The target was an aminoglycoside phosphotransferase domain-containing protein from Mycoplasmatota.

Target sequence: MKKIFKEGHMATVYVENDTAYKAYDDFYPEEWIDKEIYIHDILLEKTSLNVTKMYKTGAHEIKMPFLNQNTLDTGIDEKFDNVKLIDFVHLQTQINAYMALELENAHVVFKRWILMSQLGKDIKNIALDVLDNLEYKNHLCHFDYQPSHVVSFEKKYFVVDWIHAKLANPILDMASTYIILRLKSYKLAHQYLYKVIDMTDSKLEDIFKVVPLMAAIKMIETDDIFKHKVLTTLVFDPKNKVII

Starting minibinder sequence: EEVASIDEIEAELDEVVGDDDMDAGTRNLRLIKLVKQLIFQAKRSKLSRARRKRLIRRLKVLARVLRRKYLDAEPDVRPLIRAIRRAIKELKKA

The predicted pose of the binder on its target:
């Protein structure tokens, strides 16, 4: 018998034995489910990343192997575990090393989203300026990469929740993760940034240059009032120290 | 002026959301109307706790889908999203 494992924002995850079933509400577009499966299939075919195979079991349901072990957020978010933070950043660099997969490119997608969004004109202008001056690249980006989406299972790191994945300049993926962590804690987000600078060729100023763009994109994706306050601040003042 | 039941409103929400051929402007207006009817019925109806929780979850999914699916869309879906939030608030009161 299936048991509820997790009630997420868009789906409920049920577990039976070693199988996870992700059940989406009928309001959730079937094409987005098909897209998630497609992204997993591309990653399984074209990369050495640890990704689960997803199988469609109904119009609004998929199944996949159940990863019954801990995510990295318990070590990173709560204990500031430096070894796990190094592993987390290293894994992101491995992700971003893949290129030219058969996925959408964020330059085109984000430009369309910003232009057609309900964002204020000032925010749109800032975001478009960043996007138009950014070097075009075709690297794999997760765009929801965070410690809770990395599962340590059988001595391997599995990355989950790939629905946001696109091709882009890796610096956008770093800015995305920074903002996700910034919404939790200034200290955590900056420990991540310093580790990125330490372990890659990325420059701090270059990451902060693109934070306004990614903050605007995240404003489009959520209507959480408290998140909007922080994200708006990051659009106009990406180095702000006063907000969370 | 007949007053639709919550089950009837929910069935029509499913139909309107799933209608790929419907004009986006028409869909937005129909969804706003349906959500306003749902607010009215939520104030008048005695729903079980389980039924209210399920409906709240479904409305939350709808709001998130509207924001993401219509990122490049006309019409402005913000009034509809506000109506959905109001419906959720009414359902939590009971």

All structures and effects on binding described here were computed, and none was tested experimentally.

## Candidate 1

Arg58Glu/Leu62Phe/Arg68Phe altered helix 3 of the binder. Arg58 had formed a salt bridge with target Asp25 and, like Leu62, touched target Phe27, while Arg68 lay against target Trp32, near the like-charged Lys35. The candidate was predicted to bind worse than the starting design, which remained the working design. It could not be placed confidently on the target. Turning a partner of Asp25 into an acid may have introduced repulsion, although no replacement was isolated.

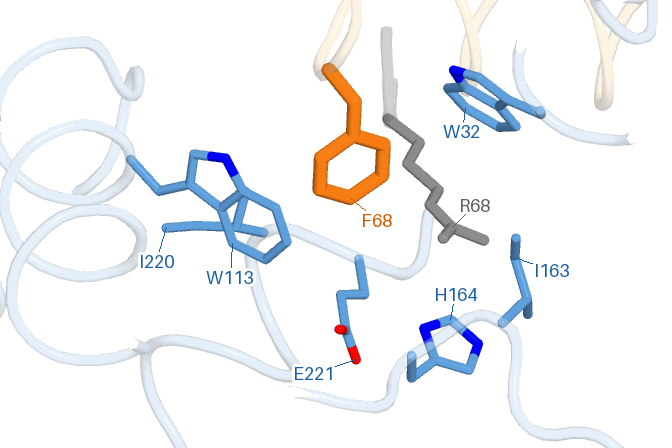
Arg68Phe near target Trp32, Trp113, Ile220 and Glu221, with the old side chain in gray, the new one in orange and target residues in blue. Throughout, dashed lines are the polar contacts of just the one model drawn; only those that persist from model to model count as bonds in the text.

## Candidate 2

Pro79Lys replaced a helix 4 residue that had no consistent contact with the target. It was predicted to be tolerated, without benefit, and was not kept. The lysine also found no steady partner. Elsewhere, binder Arg68 moved away from target Lys35 and binder Asp72 lost its salt bridge to target Arg112, changes that may have offset each other.

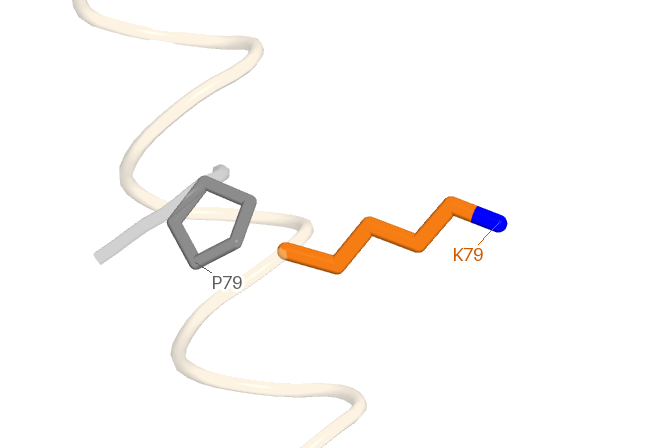
Pro79Lys, with no target residue close enough to be drawn.

## Candidate 3

Val61Leu/Ala63Lys/Arg68Phe changed three positions in helix 3. Val61 had touched target Met10 and Asp25, Ala63 had no steady partner, and Arg68 sat against target Trp32 near Lys35. The combination was predicted to improve binding and became the working design.

Leu61 additionally reached target Phe27 and Tyr28, Lys63 paired with target Asp223, and Phe68 settled among target Trp32, Trp113, Ile220 and Glu221. Fuller nonpolar packing, a new salt bridge and relief of charge repulsion could all have contributed, but their shares could not be separated.

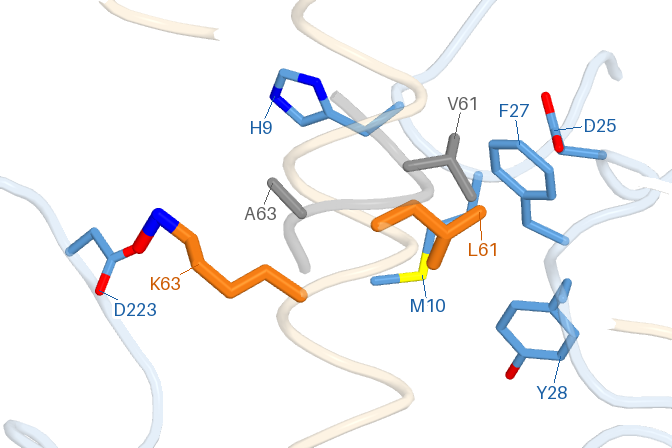
Val61Leu and Ala63Lys with target residues including Met10, Phe27, Tyr28 and Asp223.

## Candidate 4

Asn28Leu placed a nonpolar side chain at a helix 2 position that made no stable target contact. The candidate underperformed in silico and was set aside. No reliable binding arrangement emerged, and the contacts did not explain why.

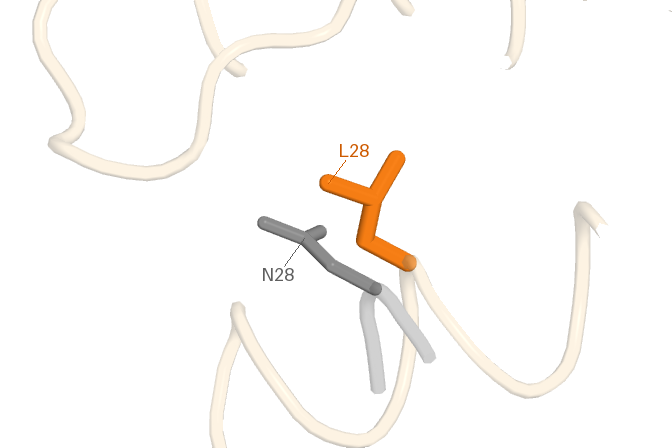
Asn28Leu, with no target residue within drawing distance.

## Candidate 5

Leu29Gln made the neighboring helix 2 position polar, replacing a leucine that had not engaged the target. This candidate was predicted to bind better and was carried forward.

The binder shifted on the target, and Gln29 met target Gln118. Binder Arg57 and Arg58 gained salt bridges to target Glu7 and Asp26, respectively. In helix 1, Leu13 and Val17 left target Phe27, and Asp14 withdrew from the like-charged target Asp26. The benefit may have come from this wider rearrangement as much as from the glutamine's own contact.

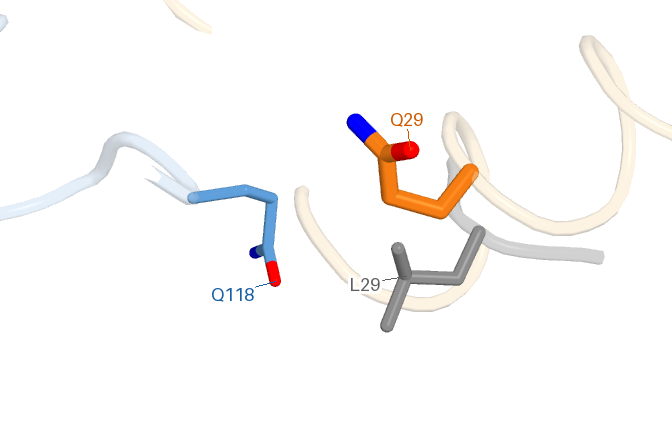
Leu29Gln beside target Gln118, with the previous binder superimposed on the new pose.

## Candidate 6

Asp72Asn removed a negative charge from the end of helix 3. In the working design, Asp72 hydrogen-bonded to target Trp32 and lay close to target Glu31. The replacement was predicted to improve binding greatly and was retained.

Asn72 formed hydrogen bonds with target Arg112 and Trp113. Binder Phe68 and Leu71 gained packing against target Trp113 and Met116, respectively, and binder Arg64 bonded to the backbone of target Glu221, although a few contacts elsewhere lapsed. The amide probably relieved repulsion from Glu31 while preserving the side chain's size and adding a hydrogen-bond donor.

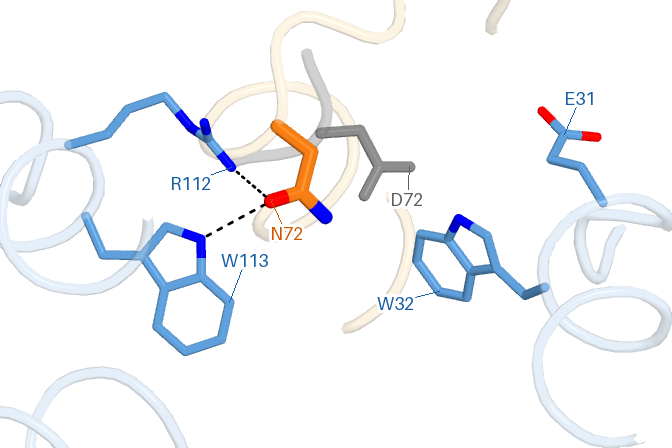
Asp72Asn among target Glu31, Trp32, Arg112 and Trp113.

## Candidate 7

Arg57Tyr/Arg64Tyr/Arg86Lys replaced two helix 3 arginines, which contacted target Glu7 and the Glu221 backbone, and a helix 4 arginine paired with target Asp26. Predicted binding was essentially unchanged, and the working design stood. Tyr57 had no steady partner, Tyr64 rested against target Met10 and Trp32, and Lys86 preserved the salt bridge. The new packing may have balanced the lost contacts.

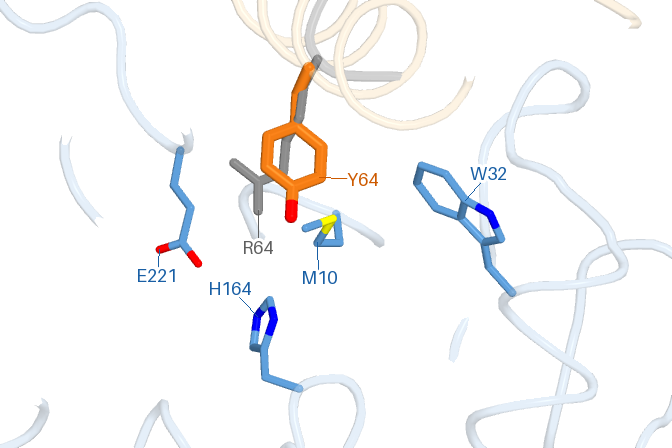
Arg64Tyr with target Met10, Trp32, His164 and Glu221.

## Candidate 8

Arg58Lys/Leu61Met/Leu62Phe changed three helix 3 residues that all touched target Phe27. Arg58 also paired with target Asp25, and Leu61 contacted target Met10 and Tyr28. The set was predicted to be severely damaging and was discarded. Modeling yielded no dependable complex. Although charge and nonpolar character were conserved, the surface around Phe27 may have been sensitive to side-chain shape at one or more of these positions.

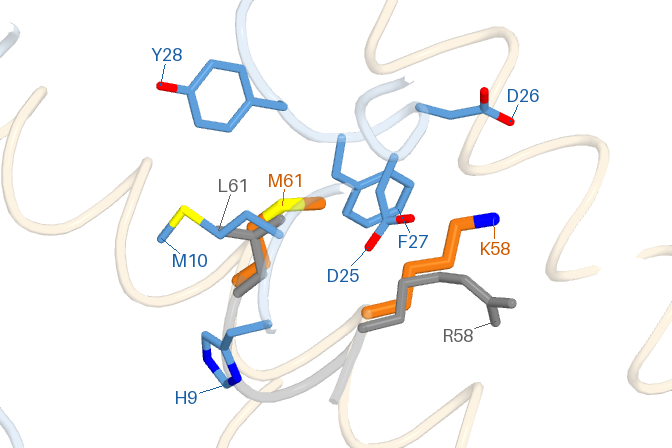
Leu61Met and Arg58Lys near target Met10, Asp25, Phe27 and Tyr28.

## Candidate 9

Arg85Lys exchanged one basic residue for another in helix 4, where the arginine had no persistent target contact in the working design. The candidate performed about equally in silico and was not adopted. Lys85 likewise stayed unengaged, so keeping the charge at this site probably left little to change.

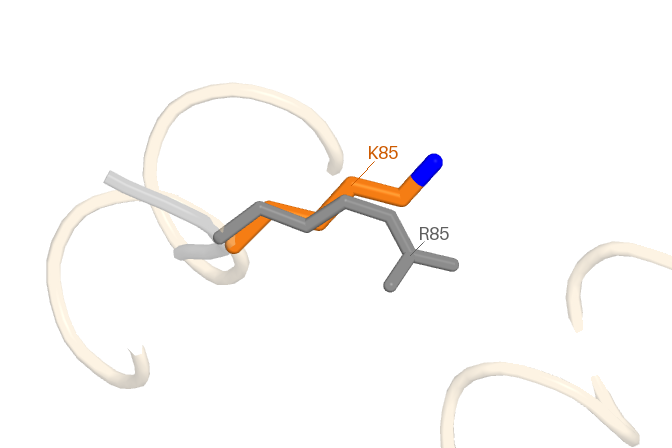
Arg85Lys, with no target residue near enough to appear.

## Candidate 10

Arg58Tyr/Lys63Gln/Leu71Trp spanned much of helix 3. Arg58 and Lys63 had formed salt bridges with target Asp25 and Asp223, while Leu71 lay against target Trp113 and Met116 and made a backbone hydrogen bond with target Arg112. The candidate was predicted to bind far worse and was dropped. Its position on the target was uncertain. The removal of two charge pairs, crowding by the large indole ring, or both could have been responsible.

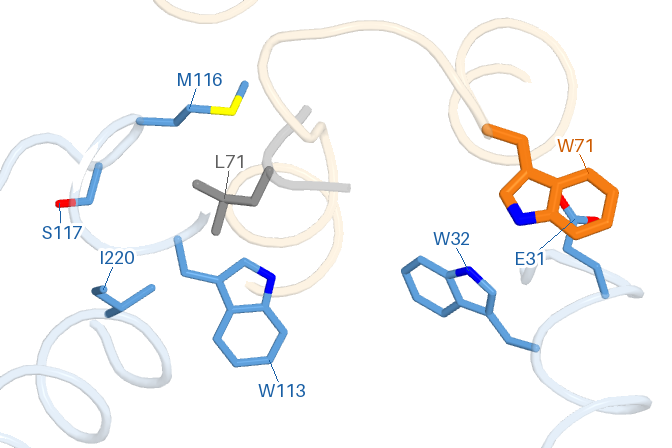
Leu71Trp superimposed on the earlier design's pose, near target Trp32, Trp113, Met116 and Ile220.

## Candidate 11

Leu61Lys introduced a charge where the helix 3 leucine touched target Met10, Phe27 and Tyr28. It was predicted to impair binding sharply and was not kept. No convincing bound structure was obtained. A likely reason was the cost of drawing a charged amino group out of water into largely nonpolar surroundings.

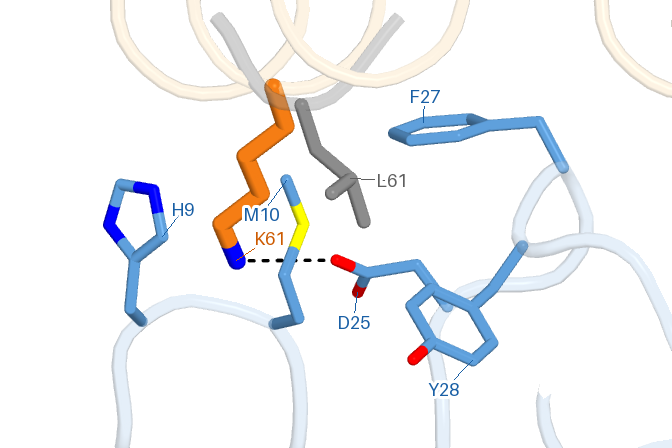
Leu61Lys with target His9, Met10, Asp25, Phe27 and Tyr28.

## Candidate 12

Leu62Thr/Leu71Ile/Glu74Pro affected helix 3 and the following loop. Leu62 had contacted target Phe27, and Leu71 target Trp113 and Met116. Glu74 had both packed against and hydrogen-bonded to target Trp32, close to target Glu31. The candidate underperformed by a wide margin in silico, leaving the working design in place. Its contacts could not be assigned reliably. The two β-branched residues may have suited the helix poorly, and proline may have distorted the loop, but neither effect was isolated.

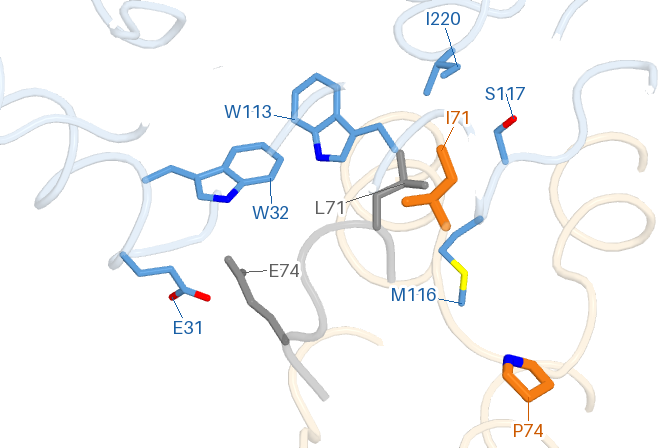
Leu71Ile and Glu74Pro near target Glu31, Trp32, Trp113 and Met116.

## Candidate 13

Leu61Gln put a neutral amide in place of the leucine facing target Met10, Phe27 and Tyr28. The replacement was predicted to be highly damaging and was rejected. As with lysine, no well-defined complex resulted, suggesting that this site disfavored polarity even without a charge.

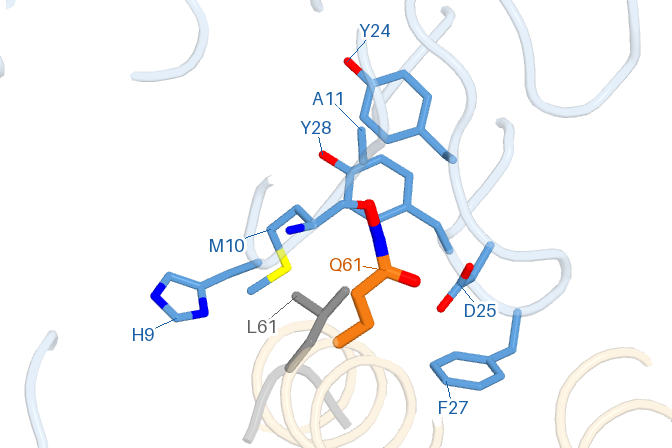
Leu61Gln amid target residues including Met10, Tyr24, Phe27 and Tyr28.

## Candidate 14

Phe68Tyr added a hydroxyl to the helix 3 ring that lay against target Trp32, Trp113 and Glu221. It was predicted to be tolerated but offered no clear gain, so phenylalanine stayed. Tyr68 kept these contacts and hydrogen-bonded to Glu221, while binder Arg64 lost its bond to that residue's backbone. The shared aromatic ring appeared to matter more than the extra hydrogen bond.

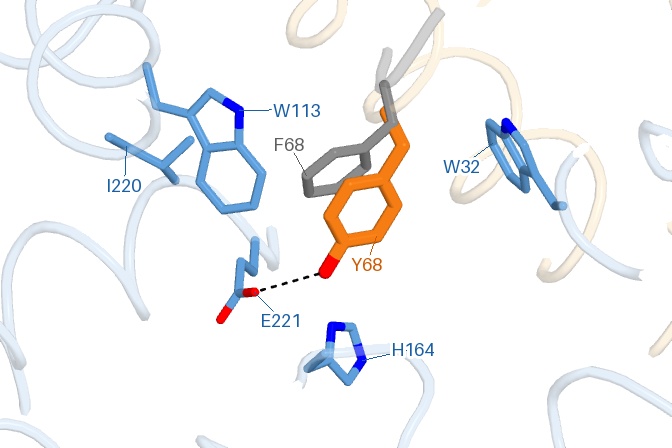
Phe68Tyr among target Trp32, Trp113, His164, Ile220 and Glu221.

## Candidate 15

Leu71Met substituted a longer, unbranched side chain for the helix 3 leucine touching target Trp113 and Met116. The candidate was predicted to bind about as well as the working design and was not carried forward. Met71 retained the backbone hydrogen bond with target Arg112 and the contact with Trp113, but traded Met116 for target Ser117 and Ile220. A flexible nonpolar side chain of similar volume seemed able to find equivalent packing.

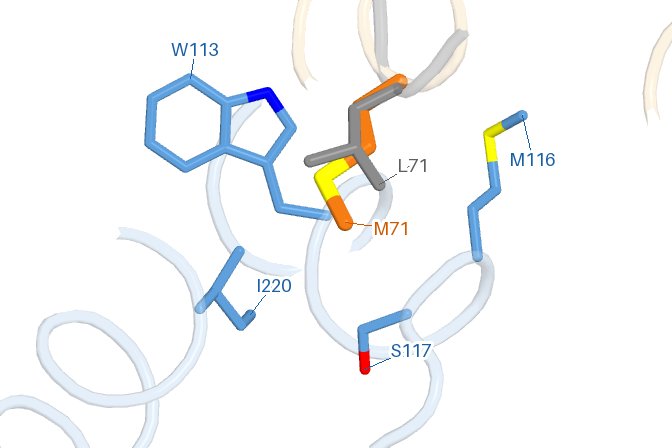
Leu71Met beside target Trp113, Met116, Ser117 and Ile220.

## Candidate 16

Glu74Tyr replaced the loop glutamate that touched and hydrogen-bonded to target Trp32 while lying near target Glu31. The change was predicted to impair binding substantially and was discarded. The binder could no longer be positioned with confidence. Any relief of charge repulsion was apparently outweighed, perhaps by loss of the bond to Trp32 or by the bulk of the ring.

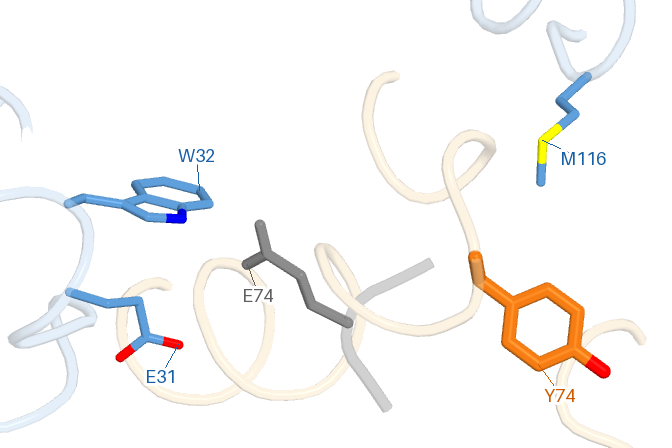
Glu74Tyr overlaid on the earlier design's pose, with target Glu31, Trp32 and Met116.

## Candidate 17

Arg57Ile placed a β-branched side chain in helix 3, where arginine had rested against target Glu7. Much worse binding was predicted, and the arginine was kept. Ile57 touched target His9 instead. Helix 1 returned to target Phe27, bringing binder Asp14 near target Asp26, and binder Arg64 and Glu74 lost their hydrogen bonds to the target. Because candidate 7 had given up the Glu7 contact without a net penalty, these wider changes seemed the likelier cause.

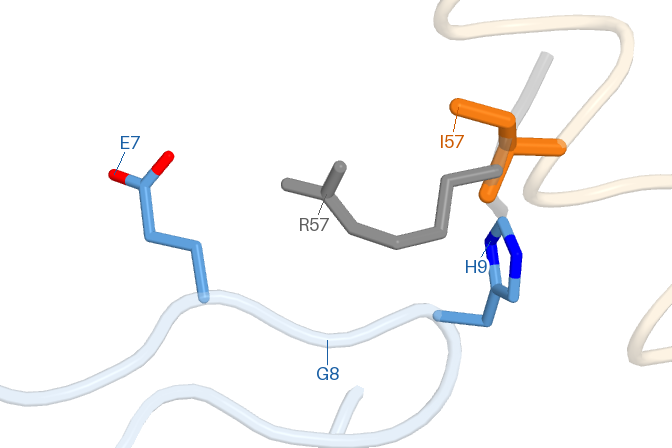
Arg57Ile next to target Glu7, Gly8 and His9.

## Candidate 18

Leu71Val/Leu80Tyr/Arg86Gln involved helices 3 and 4. Leu71 had touched target Trp113 and Met116, Leu80 had touched target Phe27, and Arg86 had paired with target Asp26. The candidate underperformed markedly in silico and was not retained. No trustworthy binding geometry was found. Reduced reach at position 71, added bulk at 80 and loss of the charge at 86 were all plausible contributors.

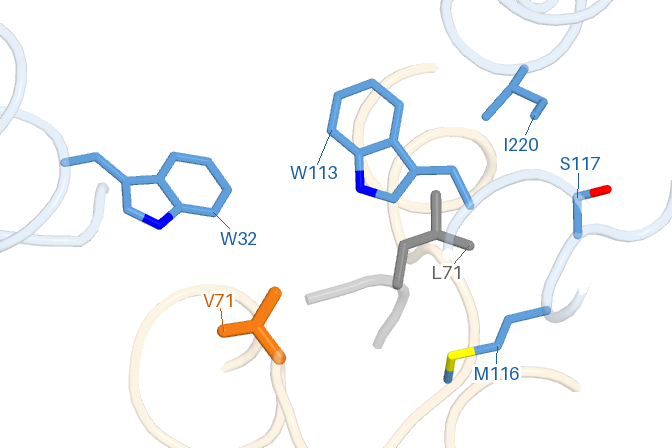
Leu71Val placed on the earlier design's pose, near target Trp113, Met116, Ser117 and Ile220.

## Final design

The best design overall was candidate 6, which carried Leu29Gln/Val61Leu/Ala63Lys/Arg68Phe/Asp72Asn and was predicted to bind far better than the starting design.

Final sequence: EEVASIDEIEAELDEVVGDDDMDAGTRNQRLIKLVKQLIFQAKRSKLSRARRKRLIRRLKLLKRVLRFKYLNAEPDVRPLIRAIRRAIKELKKA

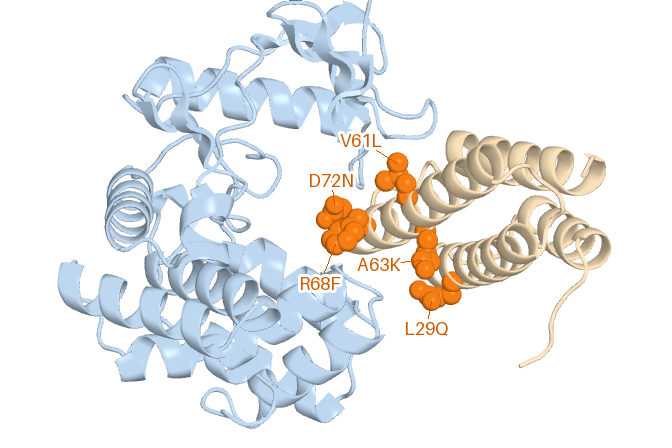
The whole final complex, with the target in pale blue, the binder in pale orange and the side chains that differ from the start as orange spheres.

## What the predictions favored

The predictions favored a binder whose helix 3 covered two nonpolar patches. At target Met10, Phe27 and Tyr28, they preferred leucine at binder position 61 to lysine or glutamine, with binder Leu62, Val65 and helix 4 also surrounding Phe27. At target Trp32, Trp113 and Met116, they accepted phenylalanine or tyrosine at position 68 and leucine or methionine at 71.

Polar residues bordered these patches. The largest predicted gain came from a neutral amide in place of an acid at position 72, and glutamine was preferred to leucine at 29. Binder Arg58 and Arg86 paired with target Asp25 and Asp26, and binder Lys63 and Arg67 with target Asp223, although none of these salt bridges was tested alone.

The single replacements to avoid, according to the models, were polar residues at 61, isoleucine at 57, tyrosine in place of Glu74, and leucine in place of Asn28, even though that asparagine made no steady target contact. Every combination that altered Arg58 or Leu62, or placed tryptophan, isoleucine or valine at 71, was also predicted to bind worse, which argued for caution at those positions without establishing their individual effects.